Edits to a minibinder against a TetR family regulator from Gemella

A protein surface that mixes greasy side chains with charges of both signs poses an awkward problem: a partner must cover the nonpolar parts without stranding a charge away from water. The site studied here, a mostly helical face of a TetR family transcriptional regulator from Gemella, was of this kind. The structures and binding changes below all came from computation, and none was measured in the lab.

Target sequence: MAPKFKFTKEEVLTVTIDFIRENGIEALTARELAKKLESSTKVIFSLFSNMKNLEDEAKFVAENIFSEKVNLALKDDSPFKRLGVEYILFSKNEPKLFQWLFMKKGIEVGSFKDFLPMRDYEYRSVIESIDEEYKISIENAKKFYEHLFIYSHGIATLTVTGIYNFTSTEIIEYMAEIAKSLIVQYLKEID

Starting binder, 65 residues: DLEDMSADELFTALIEAILNGDSRDEIEELFEALSEKSGGDDDTILAKFFAAFSDDLEEIVRRRR

This is the structural model for those sequences.
């Protein structure tokens, strides 16, 4: 019997995101999603051409969840460090989405600036804010961004895999130490 | 007498402790006191810390010259 309950794309995508939050992307199948909807796979495929299409649209929704954190960071007095904190917090609060968006095998970017879902002008704004605050040059601001992102990604990856549970104090100390060390080095090169 | 300090005073003390390179034990004590006054909202404290810390990082470097 065909299910009598109708769904919109948005409703299916919301349930899909919740399923991924609970179980991870690798557990997602048409059957498991239909089970969570209390419906059939026919309902899913009436809205999405295939599971790849559904996953792509769901990934866009998940990226938008993180993009709200990017938007908040861009309004901050120190956009990059707020962005790094939001990245680490996302790993703690959304471990399954973090793994899907930022650790999935097969992700490839052409440039470091493209790893986070930022438009080119947003990326430039972050880099410029680093140089405006610390007066280290645009070249060193890019290096600063790359180093701190790699470091934040390391903290986040250890967190989501369960290898180490960082305290807030440890996050503060580790991030502040690497930031100070890099800035000292860059200012030493200029002086 | 951390119990007598306001959340704002504790936050300022936490920034200063990091800037001065105080021990992890002192930093942890300040953070725990701030967390208690903030209802345990550690994620918000962390985000606010790095926003405020970033404003003062160049001053840290000047102190070392």
């Amino acid at each position: 019997m065909a299910p009598k309950f109708k769904f919109t794309k948005e409703e299916v995508l919301t349930v899909t995101i919740d399923f991924i939050r609970e179980n991870g992307i690798e557990a997602l199948t048409a059957r498991e999603l239909a089970k969570k909807l209390e419906s059939s796979t026919k309902v899913i495929f009436s809205l999405f051409s295939n599971m790849k299409n559904l996953e792509d649209e769901a990934k866009f929704v998940a990226e938008n969840i993180f993009s709200e954190k990017v938007n908040l960071a861009l309004k901050d007095d120190s956009p990059f460090k707020r962005l790094g904190v939001e990245y680490i917090l996302f790993s703690k609060n959304e471990p399954k989405l973090f793994q899907w968006l930022f650790m999935k095998k097969g992700i490839e970017v052409g440039s470091f600036k493209d790893f986070l879902p930022m438009r080119d002008y947003e990326y430039r704004s972050v880099i410029e804010s680093i140089d405006e605050e610390y007066k280290i040059s645009i070249e060193n601001a890019k290096k600063f961004y790359e180093h701190l992102f790699i470091y934040s990604h390391g903290i986040a990856t250890l967190t989501v895999t369960g290898i180490y549970n960082f305290t807030s104090t440890e996050i503060i100390e580790y991030m502040a130490e690497i930031a100070k060390s890099l800035i000292v080095q860059y200012l030493k090169e200029i002086d | 007498d951390l119990e007598d300090m306001s959340a704002d005073e504790l936050f300022t003390a936490l920034i200063e402790a990091i800037l001065n390179g105080d021990s992890r034990d002192e930093i942890e004590e300040l953070f725990e006191a701030l967390s208690e006054k903030s209802g345990g909202d550690d994620d918000t404290i962390l985000a606010k810390f790095f926003a405020a810390f970033s404003d003062d990082l160049e001053e840290i470097v000047r102190r070392r010259r």

Each trial was made from, and compared with, the best design so far, called the template. The starting binder, which had no reliable modelled position on the target, was the first template.

Trial 1 changed the binder's isoleucine 60, in helix 3, to tryptophan, and computed binding went up. The binder now settled into a defined pose, with Trp60 against the target's Lys180. A broad indole ring can lie along the hydrocarbon stem of a lysine while leaving its charge in water, which may have supplied an anchor. Trp60 was carried forward.

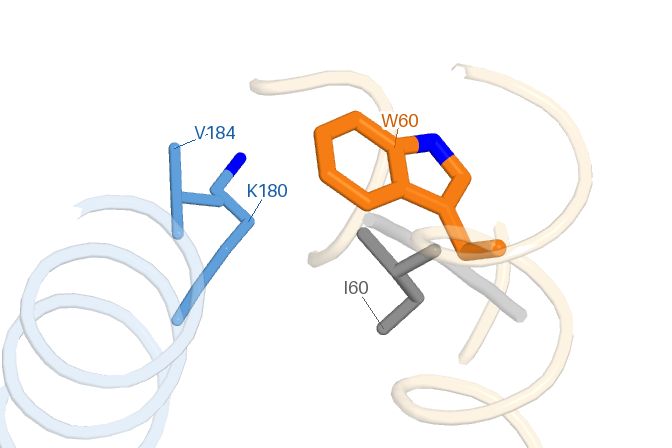
Isoleucine 60 to tryptophan near the target's Lys180 and Val184, with the old side chain gray, the new one orange and target residues blue. The close-ups each come from a single predicted structure, whose polar contacts are dashed; a bond that most other predictions lack is treated as absent in the text.

Trial 2 took aspartate 42, in helix 3, to alanine. The predicted effect was strongly negative. Asp42 had only grazed the target's Ser168, yet without it the binder had no dependable pose. So light a contact did not explain the loss, though an aspartate near the start of a helix may also steady the binder's own fold.

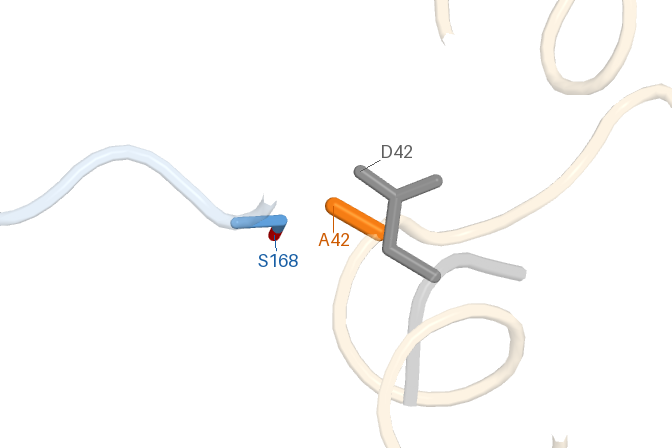
Aspartate 42 to alanine beside the target's Ser168.

Trial 3 combined leucine 14 to phenylalanine and leucine 19 to arginine in helix 1 with leucine 46 to serine and valine 61 to arginine in helix 3. The variant ranked far lower, and its placement became uncertain. In the template, Leu14 had brushed the target's Ile172, and the backbone of Leu19 had hydrogen bonded to Lys180. The binder's Leu46 had rested on Ser168 and Ile172, and its Val61 on Leu187. Putting polar groups at these last two nonpolar contacts was a plausible cost, but no edit could be blamed individually.

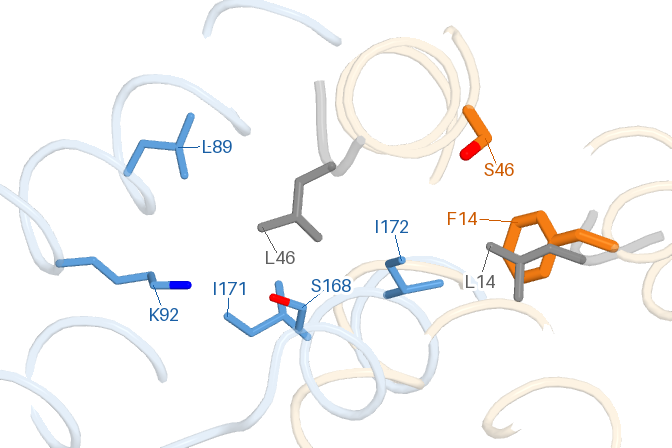
Leucine 46 to serine and leucine 14 to phenylalanine, laid onto the template's pose near the target's Leu89, Ser168 and Ile172.

In trial 4, phenylalanine 31 of helix 2 became leucine, and the design was predicted to bind much worse. The ring had covered the target's Ser168 and Ile172, whereas the leucine variant found no convincing pose. Leucine is also hydrophobic, so the reach or flat shape of the ring probably mattered.

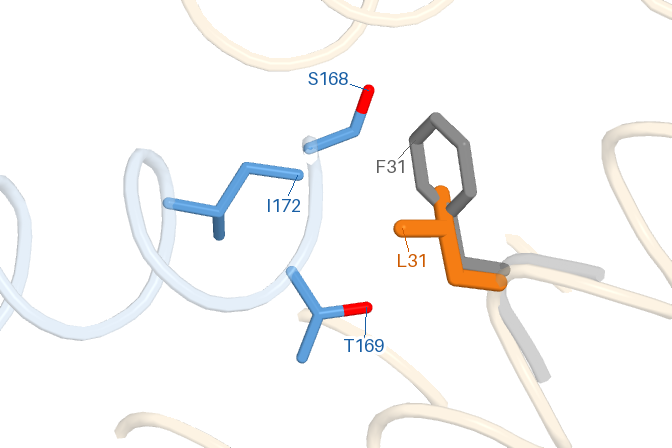
Phenylalanine 31 to leucine with the target's Ser168, Thr169 and Ile172.

Trial 5 changed phenylalanine 53, in helix 3, to leucine. It underperformed in silico, and the pose was again uncertain. Phe53 had lain on the target's Ala176. An alanine leaves room on a helix surface for a large partner, and leucine may have filled that space less well.

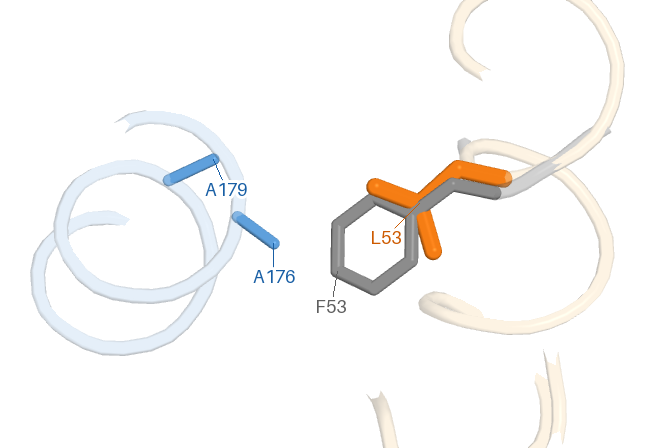
Phenylalanine 53 to leucine near the target's Ala176 and Ala179.

Trial 6 replaced aspartate 43, in helix 3, with tyrosine, and computed binding fell sharply. Asp43 had sat against the target's Leu89, forming a salt bridge with Lys92 and a hydrogen bond with Asn93. The variant could not be placed reliably. A bulky neutral ring presumably could not stand in for a compact carboxylate among these polar partners.

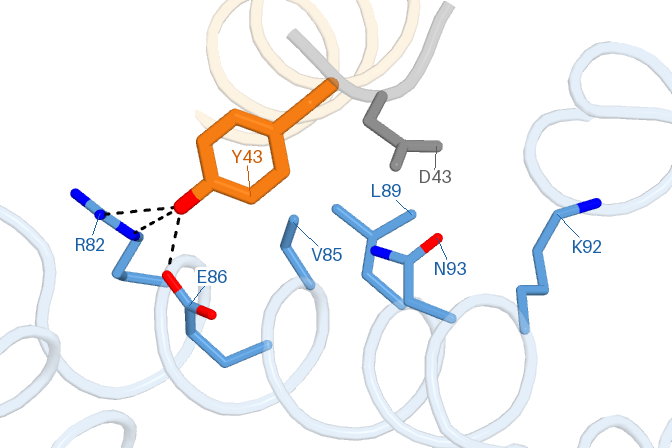
Aspartate 43 to tyrosine among target residues including Leu89, Lys92 and Asn93.

In trial 7, alanine 47 of helix 3 became arginine, and the design ranked higher. The alanine had made only glancing contact with the target's Arg82 and Val85. Arginine reached across to Leu89 and Glu86 and formed a salt bridge with the latter. These gains apparently outweighed the nearby like charge of the target's Arg82. Arg47 joined the template.

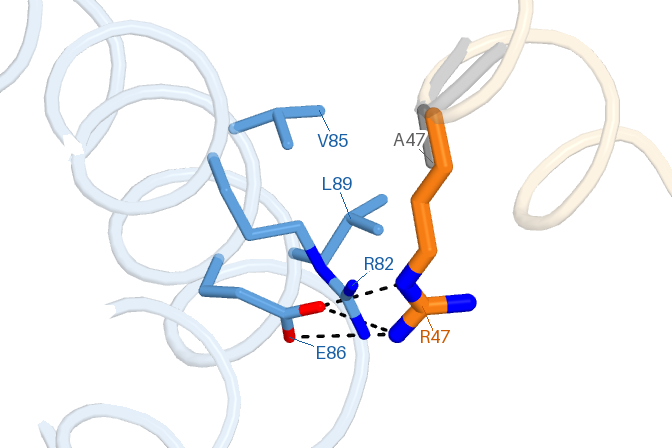
Alanine 47 to arginine with the target's Arg82, Val85, Glu86 and Leu89.

Trial 8 changed glutamate 58, in helix 3, to phenylalanine. The predicted effect was positive. Glu58 had pressed against the target's Glu133 and Tyr134, bringing two negative charges close together. Phenylalanine lay instead against Tyr134 and Lys135. Relief of repulsion and new ring packing could both have contributed, and Phe58 was kept.

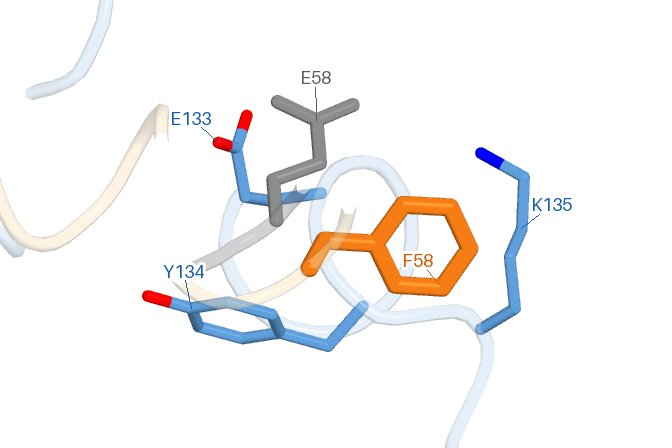
Glutamate 58 to phenylalanine with the target's Glu133, Tyr134 and Lys135.

Trial 9 lengthened valine 61, in helix 3, to leucine, and the variant was predicted to bind far worse. The side chain's contact moved from the target's Leu187 to Val184. Elsewhere the binder gained hydrogen bonds to Lys81, but its Arg47 lost packing on Glu86, its Phe50 left Ile172, and its Ser54 lost a backbone hydrogen bond to Tyr134. The longer side chain seemed to have shifted the whole helix from its seat.

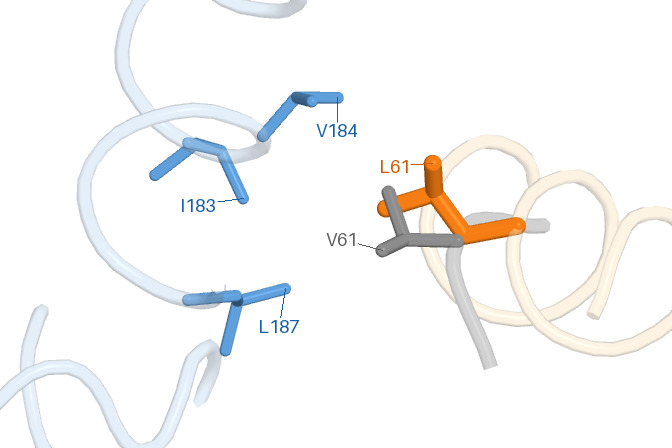
Valine 61 to leucine near the target's Ile183, Val184 and Leu187.

Trial 10 changed alanine 13, in helix 1, to lysine. Computed binding was essentially unchanged. Neither side chain made lasting contact with the target, so the added charge had no evident partner there. The template retained alanine.

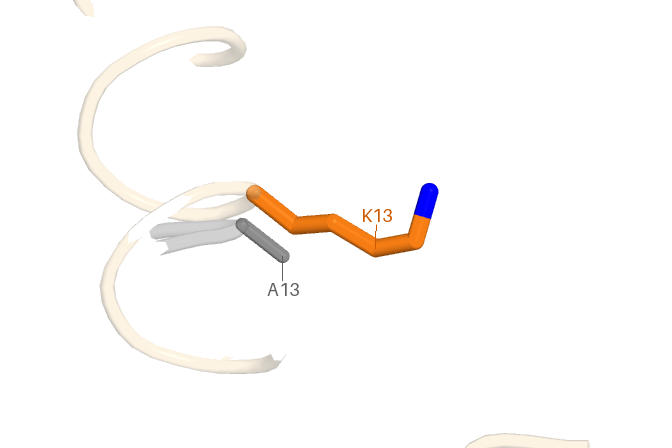
Alanine 13 to lysine, with no target residue close enough to be drawn.

Trial 11 brought together isoleucine 18 to lysine in helix 1, arginine 24 to phenylalanine in helix 2, and phenylalanine 53 to tryptophan and serine 54 to lysine in helix 3. The combination ranked lower. Lys18 kept the isoleucine's contacts with the target's Ile172 and Glu173 and added a salt bridge to Glu173. Phe24 lay on Thr169, Glu170 and Glu173 but gave up the arginine's salt bridges to those glutamates. Trp53 stayed on Ala176 and gained a backbone hydrogen bond to Lys81.

The binder's Ser54 had nestled against the target's Phe80 and Lys81, with a backbone hydrogen bond to Tyr134, whereas Lys54 held no lasting contact. The binder also lost the bond from its Leu19 to Lys180 and the salt bridge from its Asp55 to Lys81. The losses apparently outweighed the gains, though each edit's share was unknown.

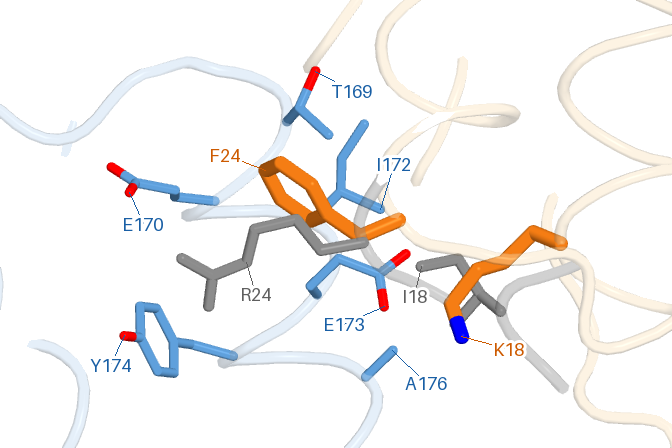
Arginine 24 to phenylalanine and isoleucine 18 to lysine near target residues including Thr169, Glu170, Ile172 and Glu173.

Trial 12 changed isoleucine 18 to valine, arginine 24 to asparagine, aspartate 43 to asparagine and leucine 46 to alanine, across all three helices. Computed binding dropped steeply, and no trustworthy pose remained. The edits trimmed both side chains that had lain on the target's Ile172 from positions 18 and 46, removed the charge paired with Glu170 and Glu173, and neutralized the aspartate bonded to Asn93. Any of these could have contributed.

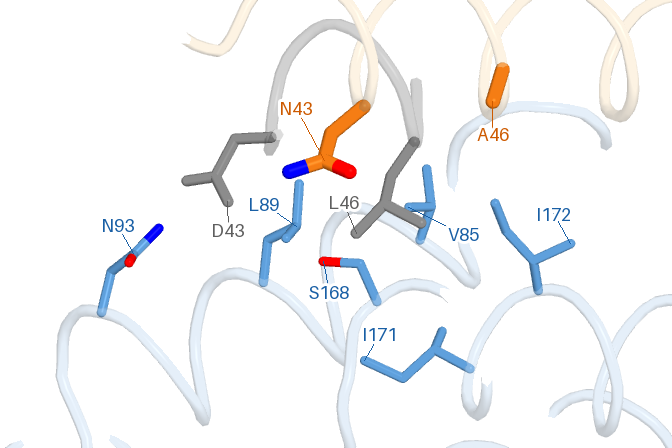
Leucine 46 to alanine and aspartate 43 to asparagine, laid onto the template's pose near the target's Leu89, Asn93, Ser168 and Ile172.

In trial 13, phenylalanine 50 of helix 3 became glutamine. The design underperformed badly in silico. Phe50 had occupied a hydrophobic patch formed by the target's Val85, Ile171, Ile172 and Met175, while glutamine touched only Lys81. Burying an amide without hydrogen bond partners is costly, which probably explained why it left the patch.

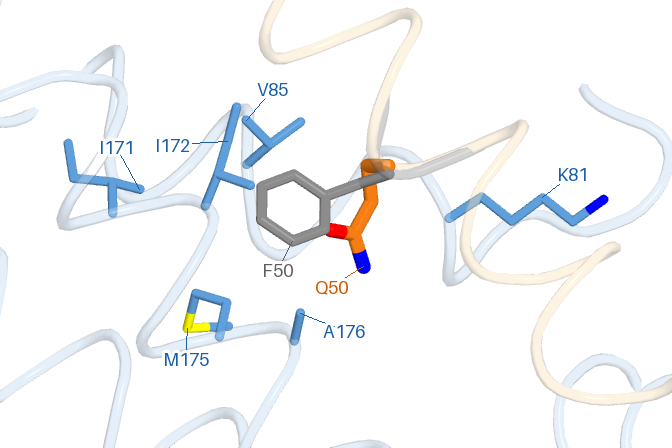
Phenylalanine 50 to glutamine among target residues including Lys81, Val85, Ile171, Ile172 and Met175.

Trial 14 changed leucine 57, in helix 3, to glutamate, with a large negative predicted effect. Leu57 had fitted among the target's Tyr134, Lys180 and Ile183. Glutamate made no steady contact, even with the lysine, and the binder's Leu19 lost its hydrogen bond to that residue. This spot evidently offered nonpolar surface, including the lysine's stem, more than a charge to pair with.

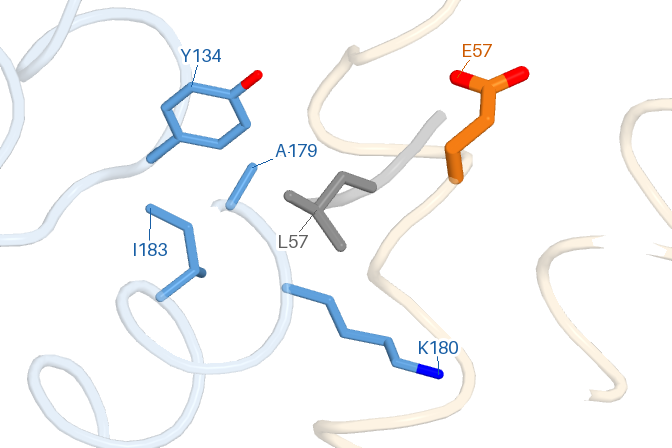
Leucine 57 to glutamate with the target's Tyr134, Ala179, Lys180 and Ile183.

Trial 15 replaced leucine 46, in helix 3, with tyrosine, and the variant ranked far lower. Tyrosine kept the contacts with the target's Ser168 and Ile172 and extended to Leu89 and Ile171. However, the binder's Phe50 came off Ile171 and its Arg47 lost packing on Glu86. The ring touched more of the target but appeared to crowd its neighbors out.

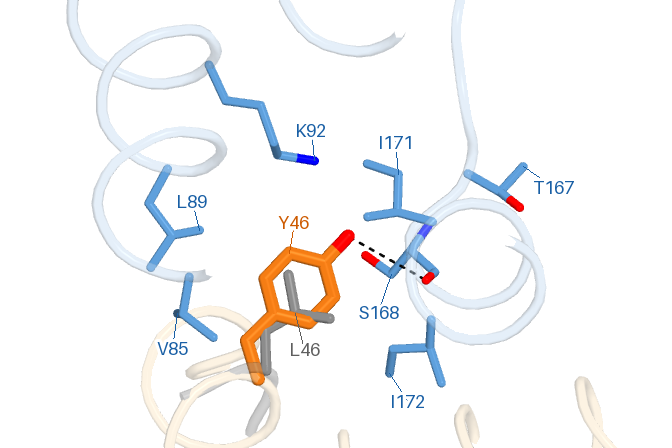
Leucine 46 to tyrosine among target residues including Leu89, Ser168, Ile171 and Ile172.

Trial 16 combined isoleucine 18 to valine in helix 1, arginine 24 to serine and isoleucine 27 to valine in helix 2, and leucine 46 to isoleucine in helix 3. It outperformed the template in silico. Val18 only skimmed the target's Ile172, Ala176 and Lys180. Ser24 replaced the arginine's salt bridges with a hydrogen bond to Glu173, and Val27 added Glu173 to the existing contact with Thr169. Ile46 held Ser168 and Ile172 and also reached Val85.

Elsewhere, the binder's Asp42 gained a hydrogen bond to the target's Ser168, its Asp43 regained the salt bridge to Lys92, and its Phe50 exchanged Ile171 for Ala176. Smaller side chains may have let the helices sit closer, but no edit could be credited alone. Since Val18 had also appeared in trial 12, that loss was unlikely to have been due to valine alone. All four edits were carried forward.

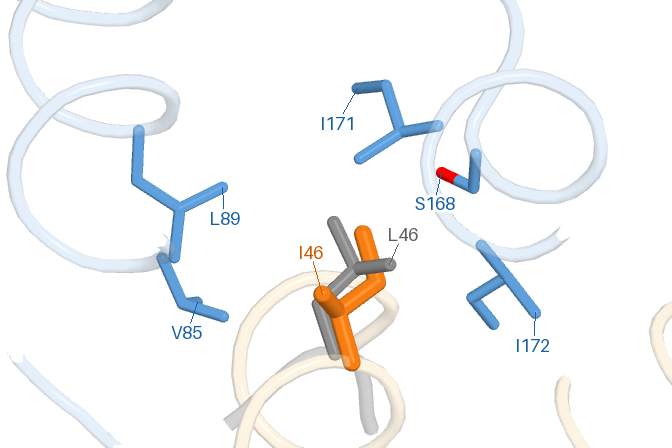
Leucine 46 to isoleucine with the target's Val85, Leu89, Ser168, Ile171 and Ile172.

Trial 17 changed glutamate 36, in helix 2, to alanine, and the design ranked about level with the template. Neither residue engaged the target steadily, consistent with a position outside the interface. Glutamate was retained.

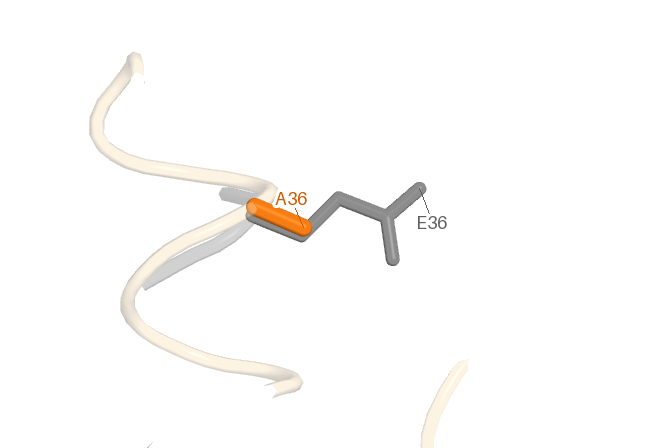
Glutamate 36 to alanine, with no target residue near enough to be drawn.

The best design overall was that of trial 16, carrying Val18, Ser24, Val27, Ile46, Arg47, Phe58 and Trp60. It was predicted to bind far better than the start and had a confidently modelled interface.

Final binder: DLEDMSADELFTALIEAVLNGDSSDEVEELFEALSEKSGGDDDTIIRKFFAAFSDDLFEWVRRRR

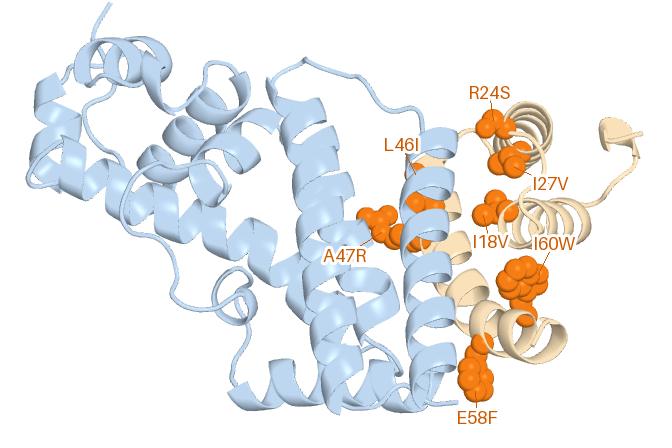
The final complex, with the target pale blue, the binder pale orange and side chains that differ from the start as orange spheres.

Taken together, the predictions favored a closely fitted hydrophobic face, mostly on binder helix 3. They favored phenylalanine at binder position 50 over the target's Val85, Ile172 and Met175, at 31 over Ser168 and Ile172, and at 53 over Ala176. Medium aliphatic side chains suited binder position 46, beside the target's Ile172, and position 57, beside Ile183, while a compact valine suited 61, at Leu187. Aromatic rings were preferred at binder position 58, by the target's Tyr134 and Lys135, and at 60, along Lys180.

Around this face, the predictions favored aspartate at binder positions 42 and 43, for the target's Ser168, Lys92 and Asn93, and arginine at 47, for Glu86. Serines at binder positions 24 and 54 made modelled hydrogen bonds to the target's Glu173 and Tyr134, though neither was tested alone, and binder positions 13 and 36 tolerated the substitutions tried. The computed results argued against polar or charged groups at binder positions 50 and 57, an acid facing the target's Glu133 from position 58, leucine in place of the rings at 31 and 53, and extra bulk at 46 or 61, where new contacts came at the expense of existing ones.